# Editing an antibody Fv against CutA

The target was the divalent-cation tolerance protein CutA from a Nitrospinota bacterium: MKDGRAFRVVLCTAGSEEEGARIAKSLVEQKLCACVNLAPGVRSFYRWEGAVQDDAEVLLIIKTTQEKLQALSDHLAEIHGYDVPEVLAIAVDQGSASYLEWLAESCAD

The starting Fv, with heavy (H:) and light (L:) chains each numbered sequentially, was: VH: EVQLVESGGGLIQPGGSLRLSCAASGFTFSLYRISWVRQAPGKGLEWVSVIKVQGYTRYADSVKGRFTISRDNSKNTLYLQMSSLRAEDTAVYYCARLGGRHRPYWGQGTMVTVSS VL: DIQMTQSPFTLSASVGDRVTITCRASQSISKELNWYQQKPGKAPKLLIYAATKLDSGVPSRFSGSESGTDFTLTISSLQPEDFATYYCQQYDLYPYTFGQGTKVEIK

Co-folded model of the target and the binder:
Amino acid sequence: MKDGRAFRVVLCTAGSEEEGARIAKSLVEQKLCACVNLAPGVRSFYRWEGAVQDDAEVLLIIKTTQEKLQALSDHLAEIHGYDVPEVLAIAVDQGSASYLEWLAESCAD
Amino acid sequence: EVQLVESGGGLIQPGGSLRLSCAASGFTFSLYRISWVRQAPGKGLEWVSVIKVQGYTRYADSVKGRFTISRDNSKNTLYLQMSSLRAEDTAVYYCARLGGRHRPYWGQGTMVTVSS
Amino acid sequence: DIQMTQSPFTLSASVGDRVTITCRASQSISKELNWYQQKPGKAPKLLIYAATKLDSGVPSRFSGSESGTDFTLTISSLQPEDFATYYCQQYDLYPYTFGQGTKVEIK
């Protein structure tokens, strides 16, 4: 295991698998991340305008670098179908050497 | 109830400038993207511009470089600054809450006429 | 840009007729499609959102369906108050785009 603190896992949700896939492809094509896992079957409960919502969503698990984080966030704000999309970054502590090397290379301009 | 009320329309000469306003009420304005949509007399609907919650803007190609969308969340007001106006900009301009997974709402529109 | 091809442009029908209006998207738009009704001098009124969901207060004679990139608005039994122009609108990608409209006229 190698030091991974220059890398980020970003959690983001979308309203459909089709939207999630479109976002995922755009992020990878733009080199804003190395990889996106798309996990369907998410059921989200939250308060909005005074009422509790109950929505079906998909989860995007995005692997990127700290360096790309702001550009990734900006791109999501531009293309995401939600007004207030969930975008939360979690710092990686450690990762396998070969995976972190690939991740960094995949985000390189 | 959600309300969107446009104002600032009128008659203007080609090349002129005009600022439209949209007063919003009945929802938390700062948490929604808001669009301008226009309709020329006897024609269909054309999306003009959007401003998102984070402040990002997009424009239709037909108005890019001439129109500027903005918002003042403290006043619950959306703006469209129009400049270098042309006859083809003649339309009813609607303020509309579109997209974002929320029910769309439309104002009643304000008429802009660009004529010599 | 996503083109929305709406047909027919004009439709004449009698009260009680079943009316169908179609929109074809030039690419996949998921279910990100609205149907509007507009009467002269009025703002568009939402009928259907998310391709198939009926807006609150809209009569049940209105329905929406989808197949791939083809979307259909159906009025099961046309009423006198349904004289209007109907528009589809995609909200998947900017620029948001509308169909050209379908004017429904009573014979």
């Amino acid at each position: 295991m190698k030091d991974g603190r220059a890398f980020r896992v970003v959690l983001c949700t979308a309203g459909s698998e089709e939207e999630g896939a479109r976002i995922a492809k755009s992020l990878v094509e733009q080199k804003l991340c190395a990889c996106v896992n798309l996990a369907p079957g998410v059921r989200s409960f939250y308060r909005w305008e005074g009422a509790v919502q109950d929505d079906a969503e998909v989860l995007l698990i995005i692997k990127t670098t700290q360096e790309k984080l702001q550009a990734l966030s900006d791109h999501l704000a531009e293309i995401h179908g939600y007004d207030v999309p969930e975008v939360l970054a979690i710092a990686v502590d450690q990762g396998s050497a070969s995976y972190l090397e690939w991740l960094a290379e995949s985000c390189a301009d | 109830e959600v309300q969107l009320v446009e104002s600032g329309g009128g008659l203007i000469q080609p090349g002129g400038s005009l600022r439209l306003s949209c007063a919003a009420s009945g929802f938390t304005f700062s948490l929604y993207r808001i669009s301008w949509v226009r309709q020329a007399p006897g024609k269909g609907l054309e999306w003009v511009s959007v401003i998102k919650v984070q402040g990002y803007t997009r424009y239709a190609d037909s108005v890019k470089g001439r129109f500027t969308i903005s918002r003042d969340n403290s006043k619950n007001t959306l703006y469209l600054q129009m400049s270098s106006l042309r006859a083809e900009d003649t339309a009813v301009y609607y303020c509309a809450r579109l997209g974002g997974r929320h029910r769309p709402y439309w104002g009643q529109g304000t008429m802009v006429t660009v004529s010599s | 840009d996503i083109q929305m091809t709406q047909s027919p442009f004009t439709l004449s029908a009698s009260v009680g007729d079943r009316v169908t209006i179609t929109c074809r998207a030039s690419q996949s738009i998921s279910k990100e499609l609205n149907w509007y009704q507009q009467k002269p001098g009025k703002a568009p009124k939402l009928l259907i959102y998310a391709a198939t969901k009926l807006d609150s207060g809209v009569p049940s004679r209105f329905s929406g369906s989808e197949s791939g990139t083809d979307f259909t608005l159906t009025i099961s039994s046309l009423q006198p108050e349904d004289f209007a122009t109907y528009y589809c609108q995609q909200y998947d990608l900017y620029p948001y785009t509308f169909g050209q409209g379908t004017k429904v006229e009573i014979k």

All structures and changes in binding described here were computed, not measured.

1. H:Arg33Gln + L:Leu93Asp was predicted to be advantageous. In CDR-H1, H:Arg33 had formed a salt bridge with target Asp83 and hydrogen bonds to the backbone of His80 and Tyr82 (unprefixed residues are the target's). Glutamine bonded to the Gly81 backbone instead, keeping the main-chain bond to Asp83. In CDR-L3, leucine had only rested against Arg22, whereas aspartate also paired with its charge. That pairing plausibly helped, although neither edit was tested alone. Both were carried forward in the running best.

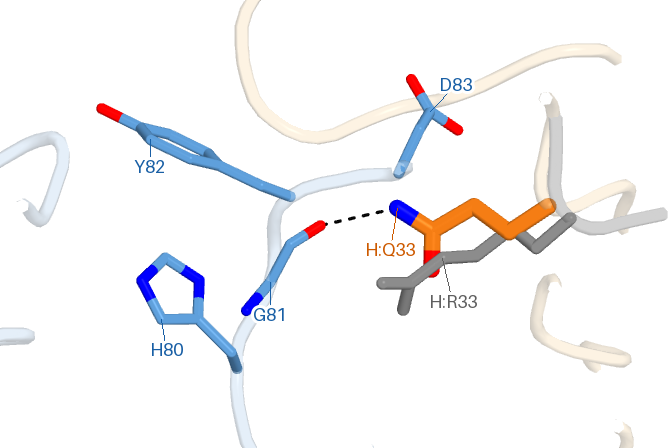
H:Arg33Gln beside His80, Gly81, Tyr82 and Asp83, with the old side chain gray, the new one orange and target residues blue. These views use one predicted model apiece and draw its polar contacts as dashes; the text counts only contacts that most of the models share.

2. H:Tyr56Arg + H:His102Asn was predicted to be severely damaging. In CDR-H2, H:Tyr56 had lain against Ala77 and Glu78 on a target helix and bonded to the Asp74 backbone. In CDR-H3, H:His102 had hydrogen-bonded to Tyr46 and Trp48 and packed against the latter. The variant could not be placed reliably on the target, so its contacts were unknown, but losing both rings may have been the problem.

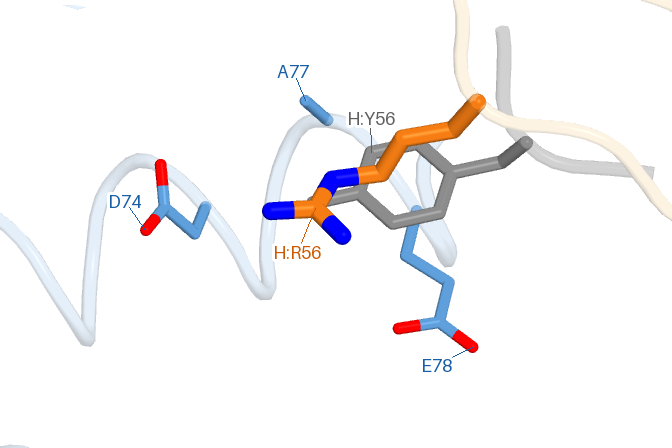
H:Tyr56Arg with target Asp74, Ala77 and Glu78.

3. H:Gln33Arg + H:Tyr56Thr was expected to reduce affinity. Arginine recovered its salt bridge to Asp83 and bonded along the backbone from His80 to Tyr82. The short threonine, however, only grazed Glu78, giving up the tyrosine's contacts with Asp74 and Ala77. Although H:Lys52 and H:Arg58 gained salt bridges to Glu78, the added charge pairs apparently could not replace a ring fitted against the helix.

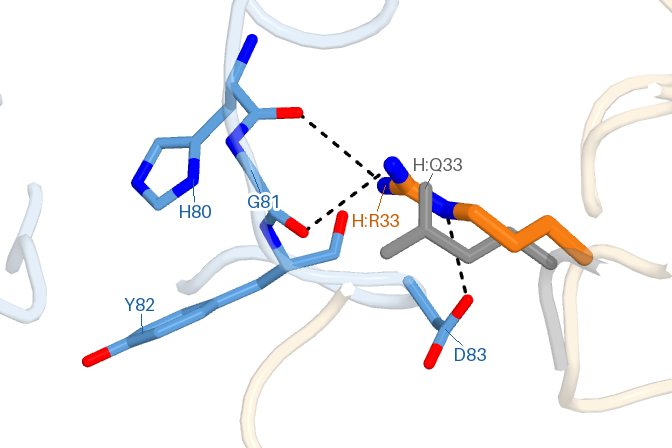
H:Gln33Arg with target His80, Gly81, Tyr82 and Asp83.

4. L:Ser28His + L:Asp92Gln was predicted to be tolerated, with no clear gain, and was not kept. Histidine in CDR-L1 still touched Glu18 but lost the serine's hydrogen bond to it. Glutamine in CDR-L3 also lay against Glu18, giving up the aspartate's bonds to Ser16 and Arg22. Since L:Asp92 had sat close to the like charge of Glu18, relief of that repulsion may have offset the losses.

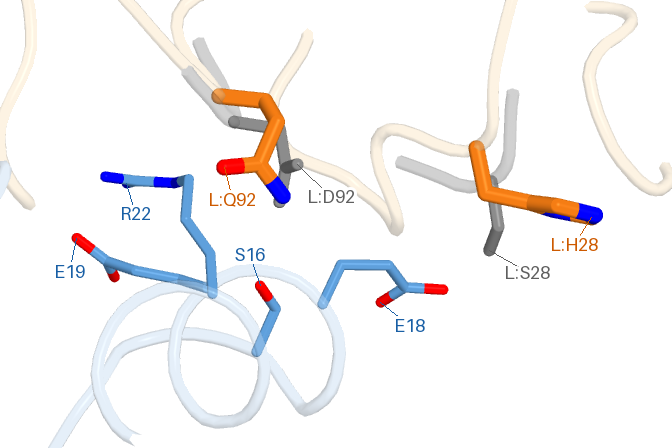
L:Asp92Gln and L:Ser28His with target Ser16, Glu18, Glu19 and Arg22.

5. For H:Gln33Glu + L:Asp93Pro, the prediction was reduced affinity. Glutamate is shaped like glutamine but cannot donate a side-chain hydrogen bond to a backbone carbonyl. It lost the link to Gly81 and put a negative charge near Asp83. Proline still touched Arg22 but could not form a salt bridge. Either change in charge could have contributed.

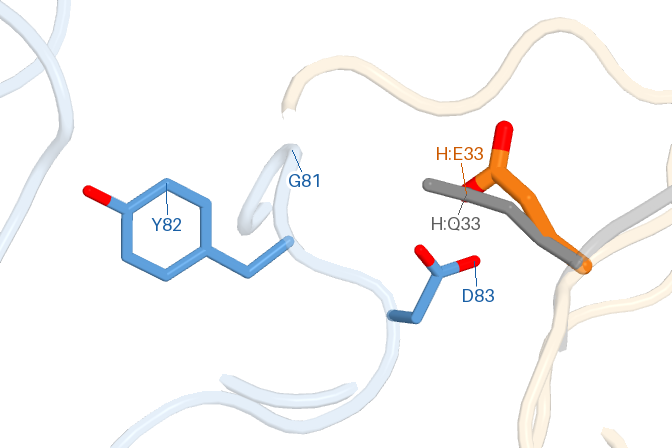
H:Gln33Glu with target Gly81, Tyr82 and Asp83.

6. H:Gln33Arg + H:Gln54Lys + L:Asp93Leu left predicted affinity about unchanged, so the running best stood. H:Arg33 again paired with Asp83, and L:Leu93 touched Arg22 without a salt bridge. In CDR-H2, lysine packed against Ala77 as glutamine had. Because this variant undid both edits of variant 1 yet held level, H:Lys54 probably compensated, perhaps through general attraction to the acidic surface nearby.

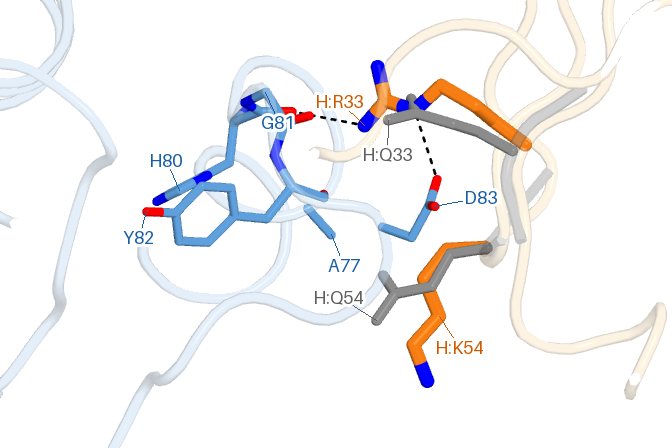
H:Gln33Arg and H:Gln54Lys with target Ala77, His80, Gly81, Tyr82 and Asp83.

7. H:Gln33Thr + H:Gly99Phe was predicted to be damaging. Threonine hydrogen-bonded to Asp83 but no longer reached the Gly81 backbone. In CDR-H3, where glycine had scarcely met the target, phenylalanine packed against Gly81, Tyr82 and Asp83. The extra contact did not translate into a gain, possibly because the loop needed glycine's flexibility or because a greasy ring suited the charged Asp83 poorly.

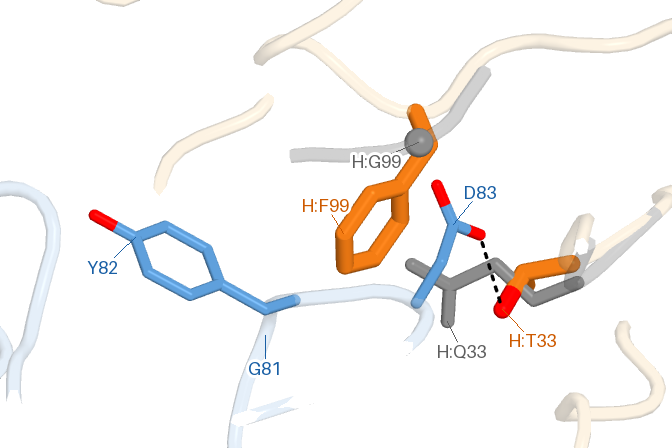
H:Gln33Thr and H:Gly99Phe with target Gly81, Tyr82 and Asp83.

8. H:Tyr56Gly + H:Arg101Ser + H:His102Arg was expected to reduce affinity sharply. Besides removing the rings changed in variant 2, it took away H:Arg101 in CDR-H3, which had bridged to Asp55 and Glu57, packed against Tyr46 and Tyr82, and hydrogen-bonded to Tyr46. Serine offers neither that reach nor that charge. No trustworthy binding mode emerged, and the loss could not be assigned to any single edit.

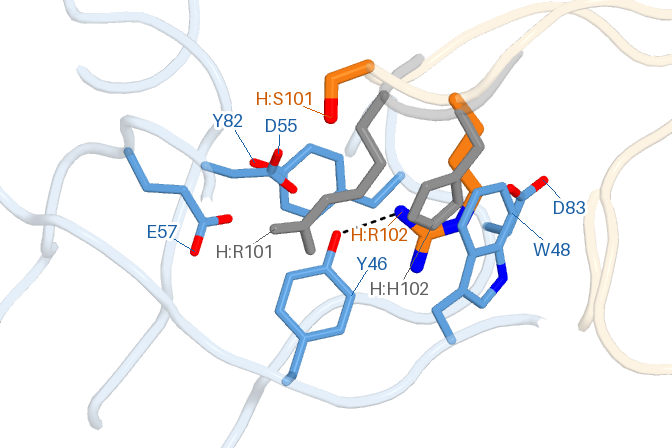
H:His102Arg and H:Arg101Ser with target Tyr46, Trp48, Asp55, Glu57, Tyr82 and Asp83.

9. L:Glu32Arg was expected to enhance affinity. This CDR-L1 glutamate had touched Ser16 while sitting near another negative charge, Glu19. Arginine formed a salt bridge with Glu19 and packed against Gly15. As the only edit, it earned the credit, most likely by turning repulsion into attraction. It joined the running best.

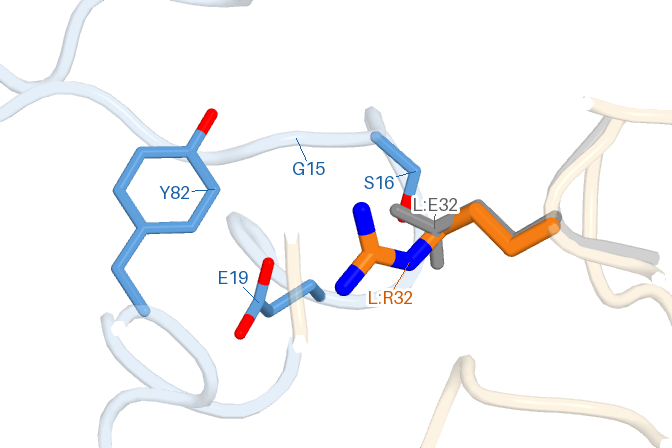
L:Glu32Arg with target Gly15, Ser16, Glu19 and Tyr82.

10. H:Tyr32Arg was predicted to be tolerated but brought no advantage and was set aside. The CDR-H1 tyrosine had hydrogen-bonded to Trp48 and Glu49 and packed against Trp48 and Asp83. Arginine retained only the packing on Trp48. This suggested that a long side chain covering the tryptophan could suffice, perhaps helped by a positive charge in acidic surroundings.

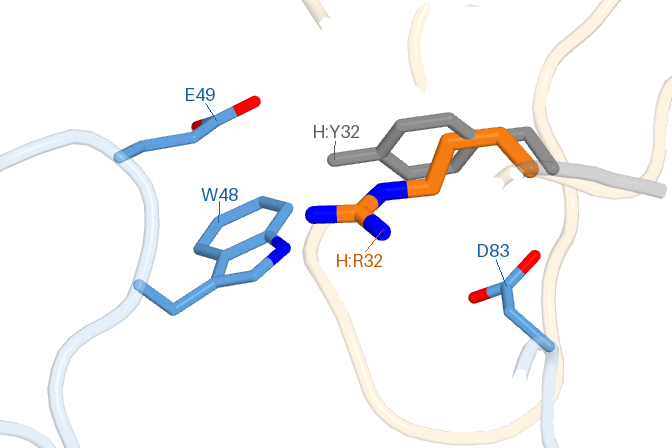
H:Tyr32Arg with target Trp48, Glu49 and Asp83.

11. The combination H:Thr28Ala + H:Gln33Arg + L:Arg32Lys was predicted to be damaging. Neither residue at H:28 in CDR-H1 held a lasting contact. L:Lys32 preserved the salt bridge to Glu19 but lost the packing against Gly15. H:Arg33 regained its bridge to Asp83, while H:Lys52 lost its hold on Glu78 and His80. The cost may have come from the slimmer lysine, the disturbance of CDR-H2, or both.

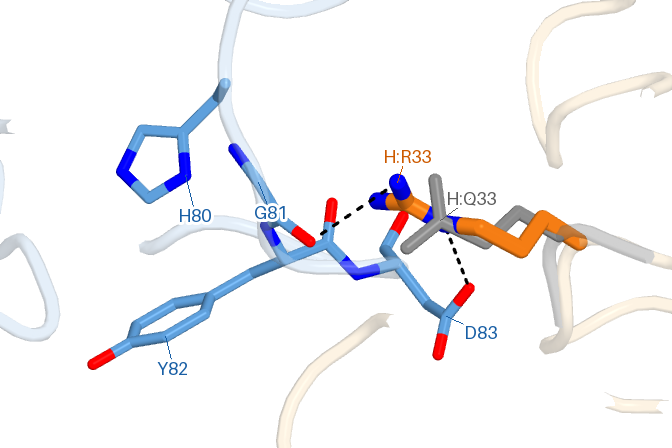
H:Gln33Arg with target His80, Gly81, Tyr82 and Asp83.

12. H:Gln54Lys + H:Arg58Tyr + H:Arg103Lys was predicted to be advantageous and became the running best. In CDR-H2, H:Tyr58 hydrogen-bonded to the Glu78 backbone, where arginine had made no stable contact. H:Lys54 kept the packing against Ala77, and H:103 in CDR-H3 had no consistent contact before or after. The tyrosine's bond was the visible gain, but variant 6 suggested that H:Lys54 also contributed.

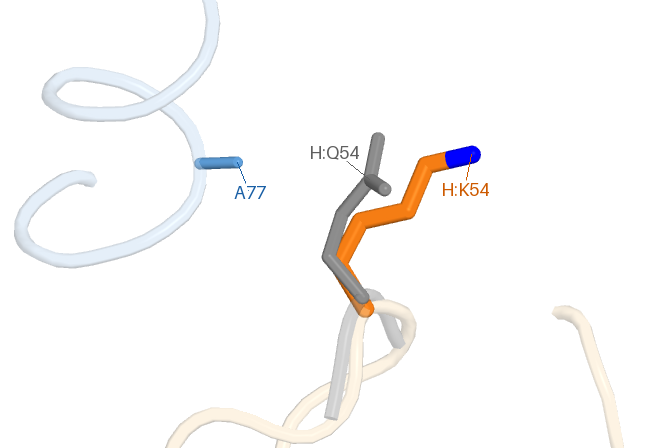
H:Gln54Lys with target Ala77.

13. L:Asp92Tyr + L:Asp93Ala was expected to reduce affinity. Tyrosine packed against Glu18 and Glu19 and bonded to the Glu19 backbone, but gave up the bonds to Ser16 and Arg22. Alanine made no persistent contact. Arg22 was thus left without an acidic partner. Since variant 4 had tolerated losing L:Asp92 while L:Asp93 remained, keeping a carboxylate beside Arg22 seemed to matter.

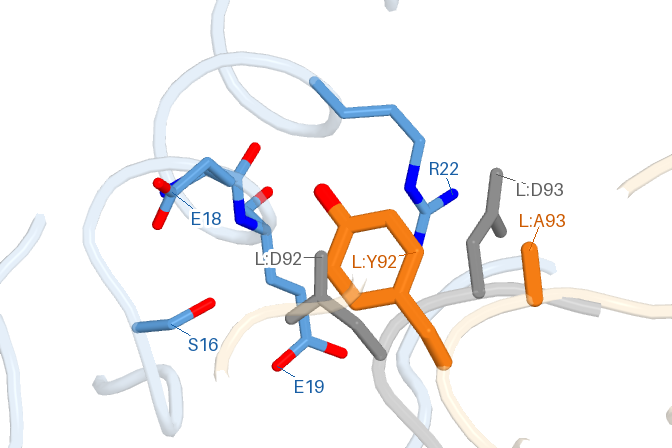
L:Asp92Tyr and L:Asp93Ala with target Ser16, Glu18, Glu19 and Arg22.

14. A large drop in affinity was predicted for H:Gln33Arg + H:Tyr56Phe + H:Tyr58Arg. H:Phe56 still packed against Ala77 and Glu78 but lacked the hydroxyl that had bonded to the Asp74 backbone. H:Arg58 lost the bond to the Glu78 backbone. H:Arg33 paired with Asp83 again without rescuing the variant. The tyrosine hydroxyls probably helped anchor CDR-H2 on the helix, though the edits were not separated.

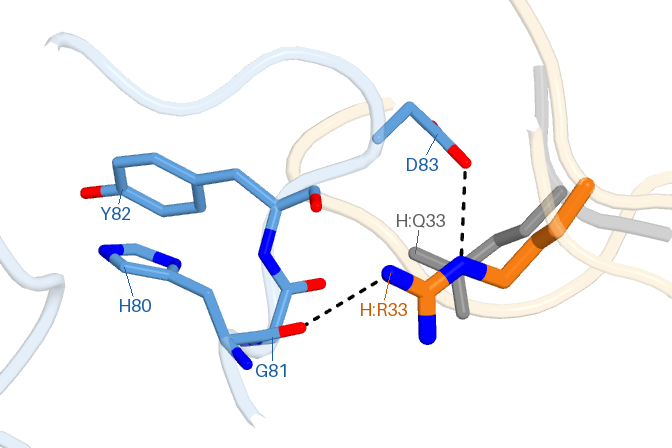
H:Gln33Arg with target His80, Gly81, Tyr82 and Asp83.

15. H:Gly99Glu + L:Asp93Glu was predicted to be damaging. L:Glu93 kept both the packing and the salt bridge with Arg22, making the heavy-chain edit the likelier cause. H:Glu99 pressed against Tyr82 and Asp83, bringing like charges together. Next to it, H:Gly100 lost its backbone bond to Gly81, and H:Arg101 lost contact with Tyr46. As with phenylalanine in variant 7, a bulky side chain seemed ill suited here.

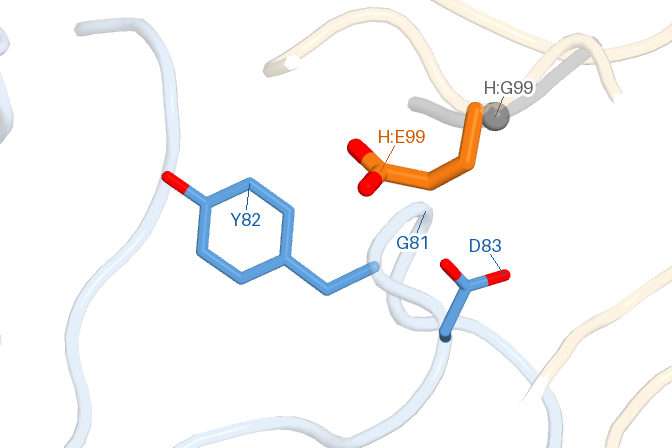
H:Gly99Glu with target Gly81, Tyr82 and Asp83.

16. H:Lys52Arg + H:Lys54Asn + L:Arg32Lys was expected to reduce affinity greatly. In CDR-H2, H:Arg52 kept the lysine's contacts with Glu78 and His80 and added backbone bonds at Ala77, Glu78 and Tyr82. H:Asn54 bonded to the Ala77 backbone but removed a positive charge. L:Lys32 held Glu19, yet left Gly15 and approached the like charge of Arg22, which lost its salt bridge to L:Asp93. These light-chain losses may have outweighed the new bonds, but the contacts did not fully explain the size of the drop.

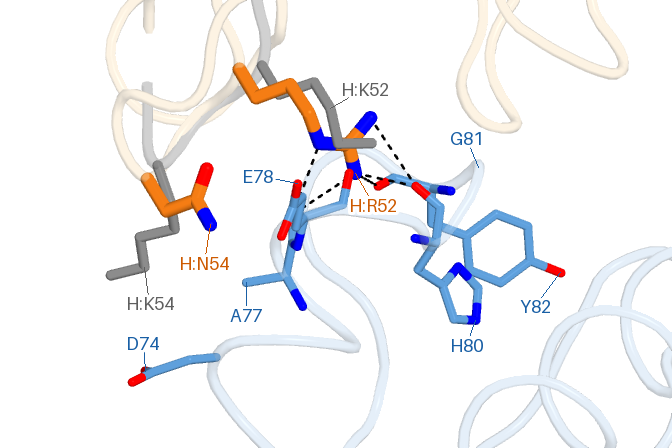
H:Lys52Arg and H:Lys54Asn with target Asp74, Ala77, Glu78, His80, Gly81 and Tyr82.

17. The prediction for H:Gly100Leu + L:Ser28His was lower affinity. Leucine packed against Gly81 and Tyr82 but lost the glycine's backbone-to-backbone bond with Gly81. Nearby, H:His102 shifted toward Asp83, losing its bond to Tyr46 and its packing on Trp48. L:His28 touched Glu18 as serine had, and had been part of the tolerated variant 4, so distortion of CDR-H3 by leucine was the more probable cause.

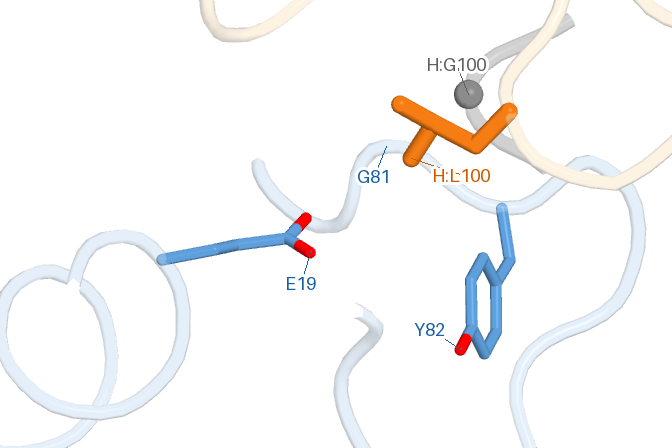
H:Gly100Leu with target Glu19, Gly81 and Tyr82.

The best design overall was variant 12, which carried H:Arg33Gln + H:Gln54Lys + H:Arg58Tyr + H:Arg103Lys + L:Glu32Arg + L:Leu93Asp. It was predicted to bind far more strongly than the starting Fv, with a confidently modelled interface.

Its sequence was: VH: EVQLVESGGGLIQPGGSLRLSCAASGFTFSLYQISWVRQAPGKGLEWVSVIKVKGYTYYADSVKGRFTISRDNSKNTLYLQMSSLRAEDTAVYYCARLGGRHKPYWGQGTMVTVSS VL: DIQMTQSPFTLSASVGDRVTITCRASQSISKRLNWYQQKPGKAPKLLIYAATKLDSGVPSRFSGSESGTDFTLTISSLQPEDFATYYCQQYDDYPYTFGQGTKVEIK

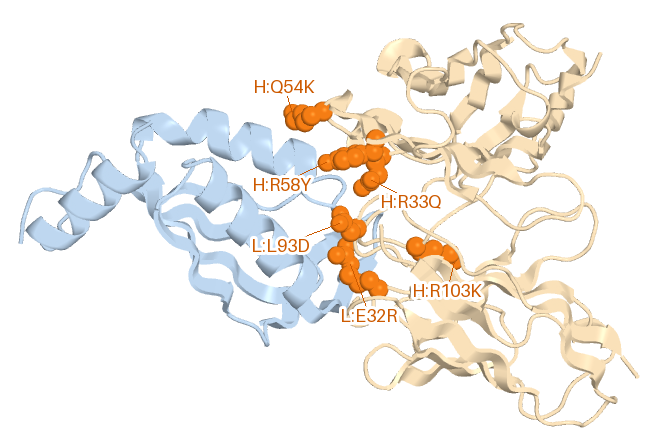
The final complex, with the target pale blue, the binder pale orange and side chains that differ from the start as orange spheres.

On this largely acidic surface, the predictions favored charges matched to their immediate neighbors. In the light chain, that meant arginine at L:32 facing Glu19, the clearest single gain, and an acidic residue at L:93 facing Arg22, supported by the more replaceable L:Asp92.

In the heavy chain, where most evidence came from combined edits, they favored tyrosines at H:56 and H:58 bonding to the helix backbone at Asp74 and Glu78, with lysines at H:52 and H:54. Glutamine at H:33 served the Gly81 to Asp83 loop, where arginine's extra bonds brought no evident benefit. H:32 accepted tyrosine or arginine against Trp48. CDR-H3 did best with glycines at H:99 and H:100, H:Arg101 reaching Asp55 and Glu57, and H:His102 against Tyr46 and Trp48.

The predictions disfavored acidic side chains near Asp83 or Glu19, bulk in place of the CDR-H3 glycines, replacing H:Tyr56, and leaving Arg22 unpaired. Added contacts did not reliably improve a design when they came at the expense of existing ones.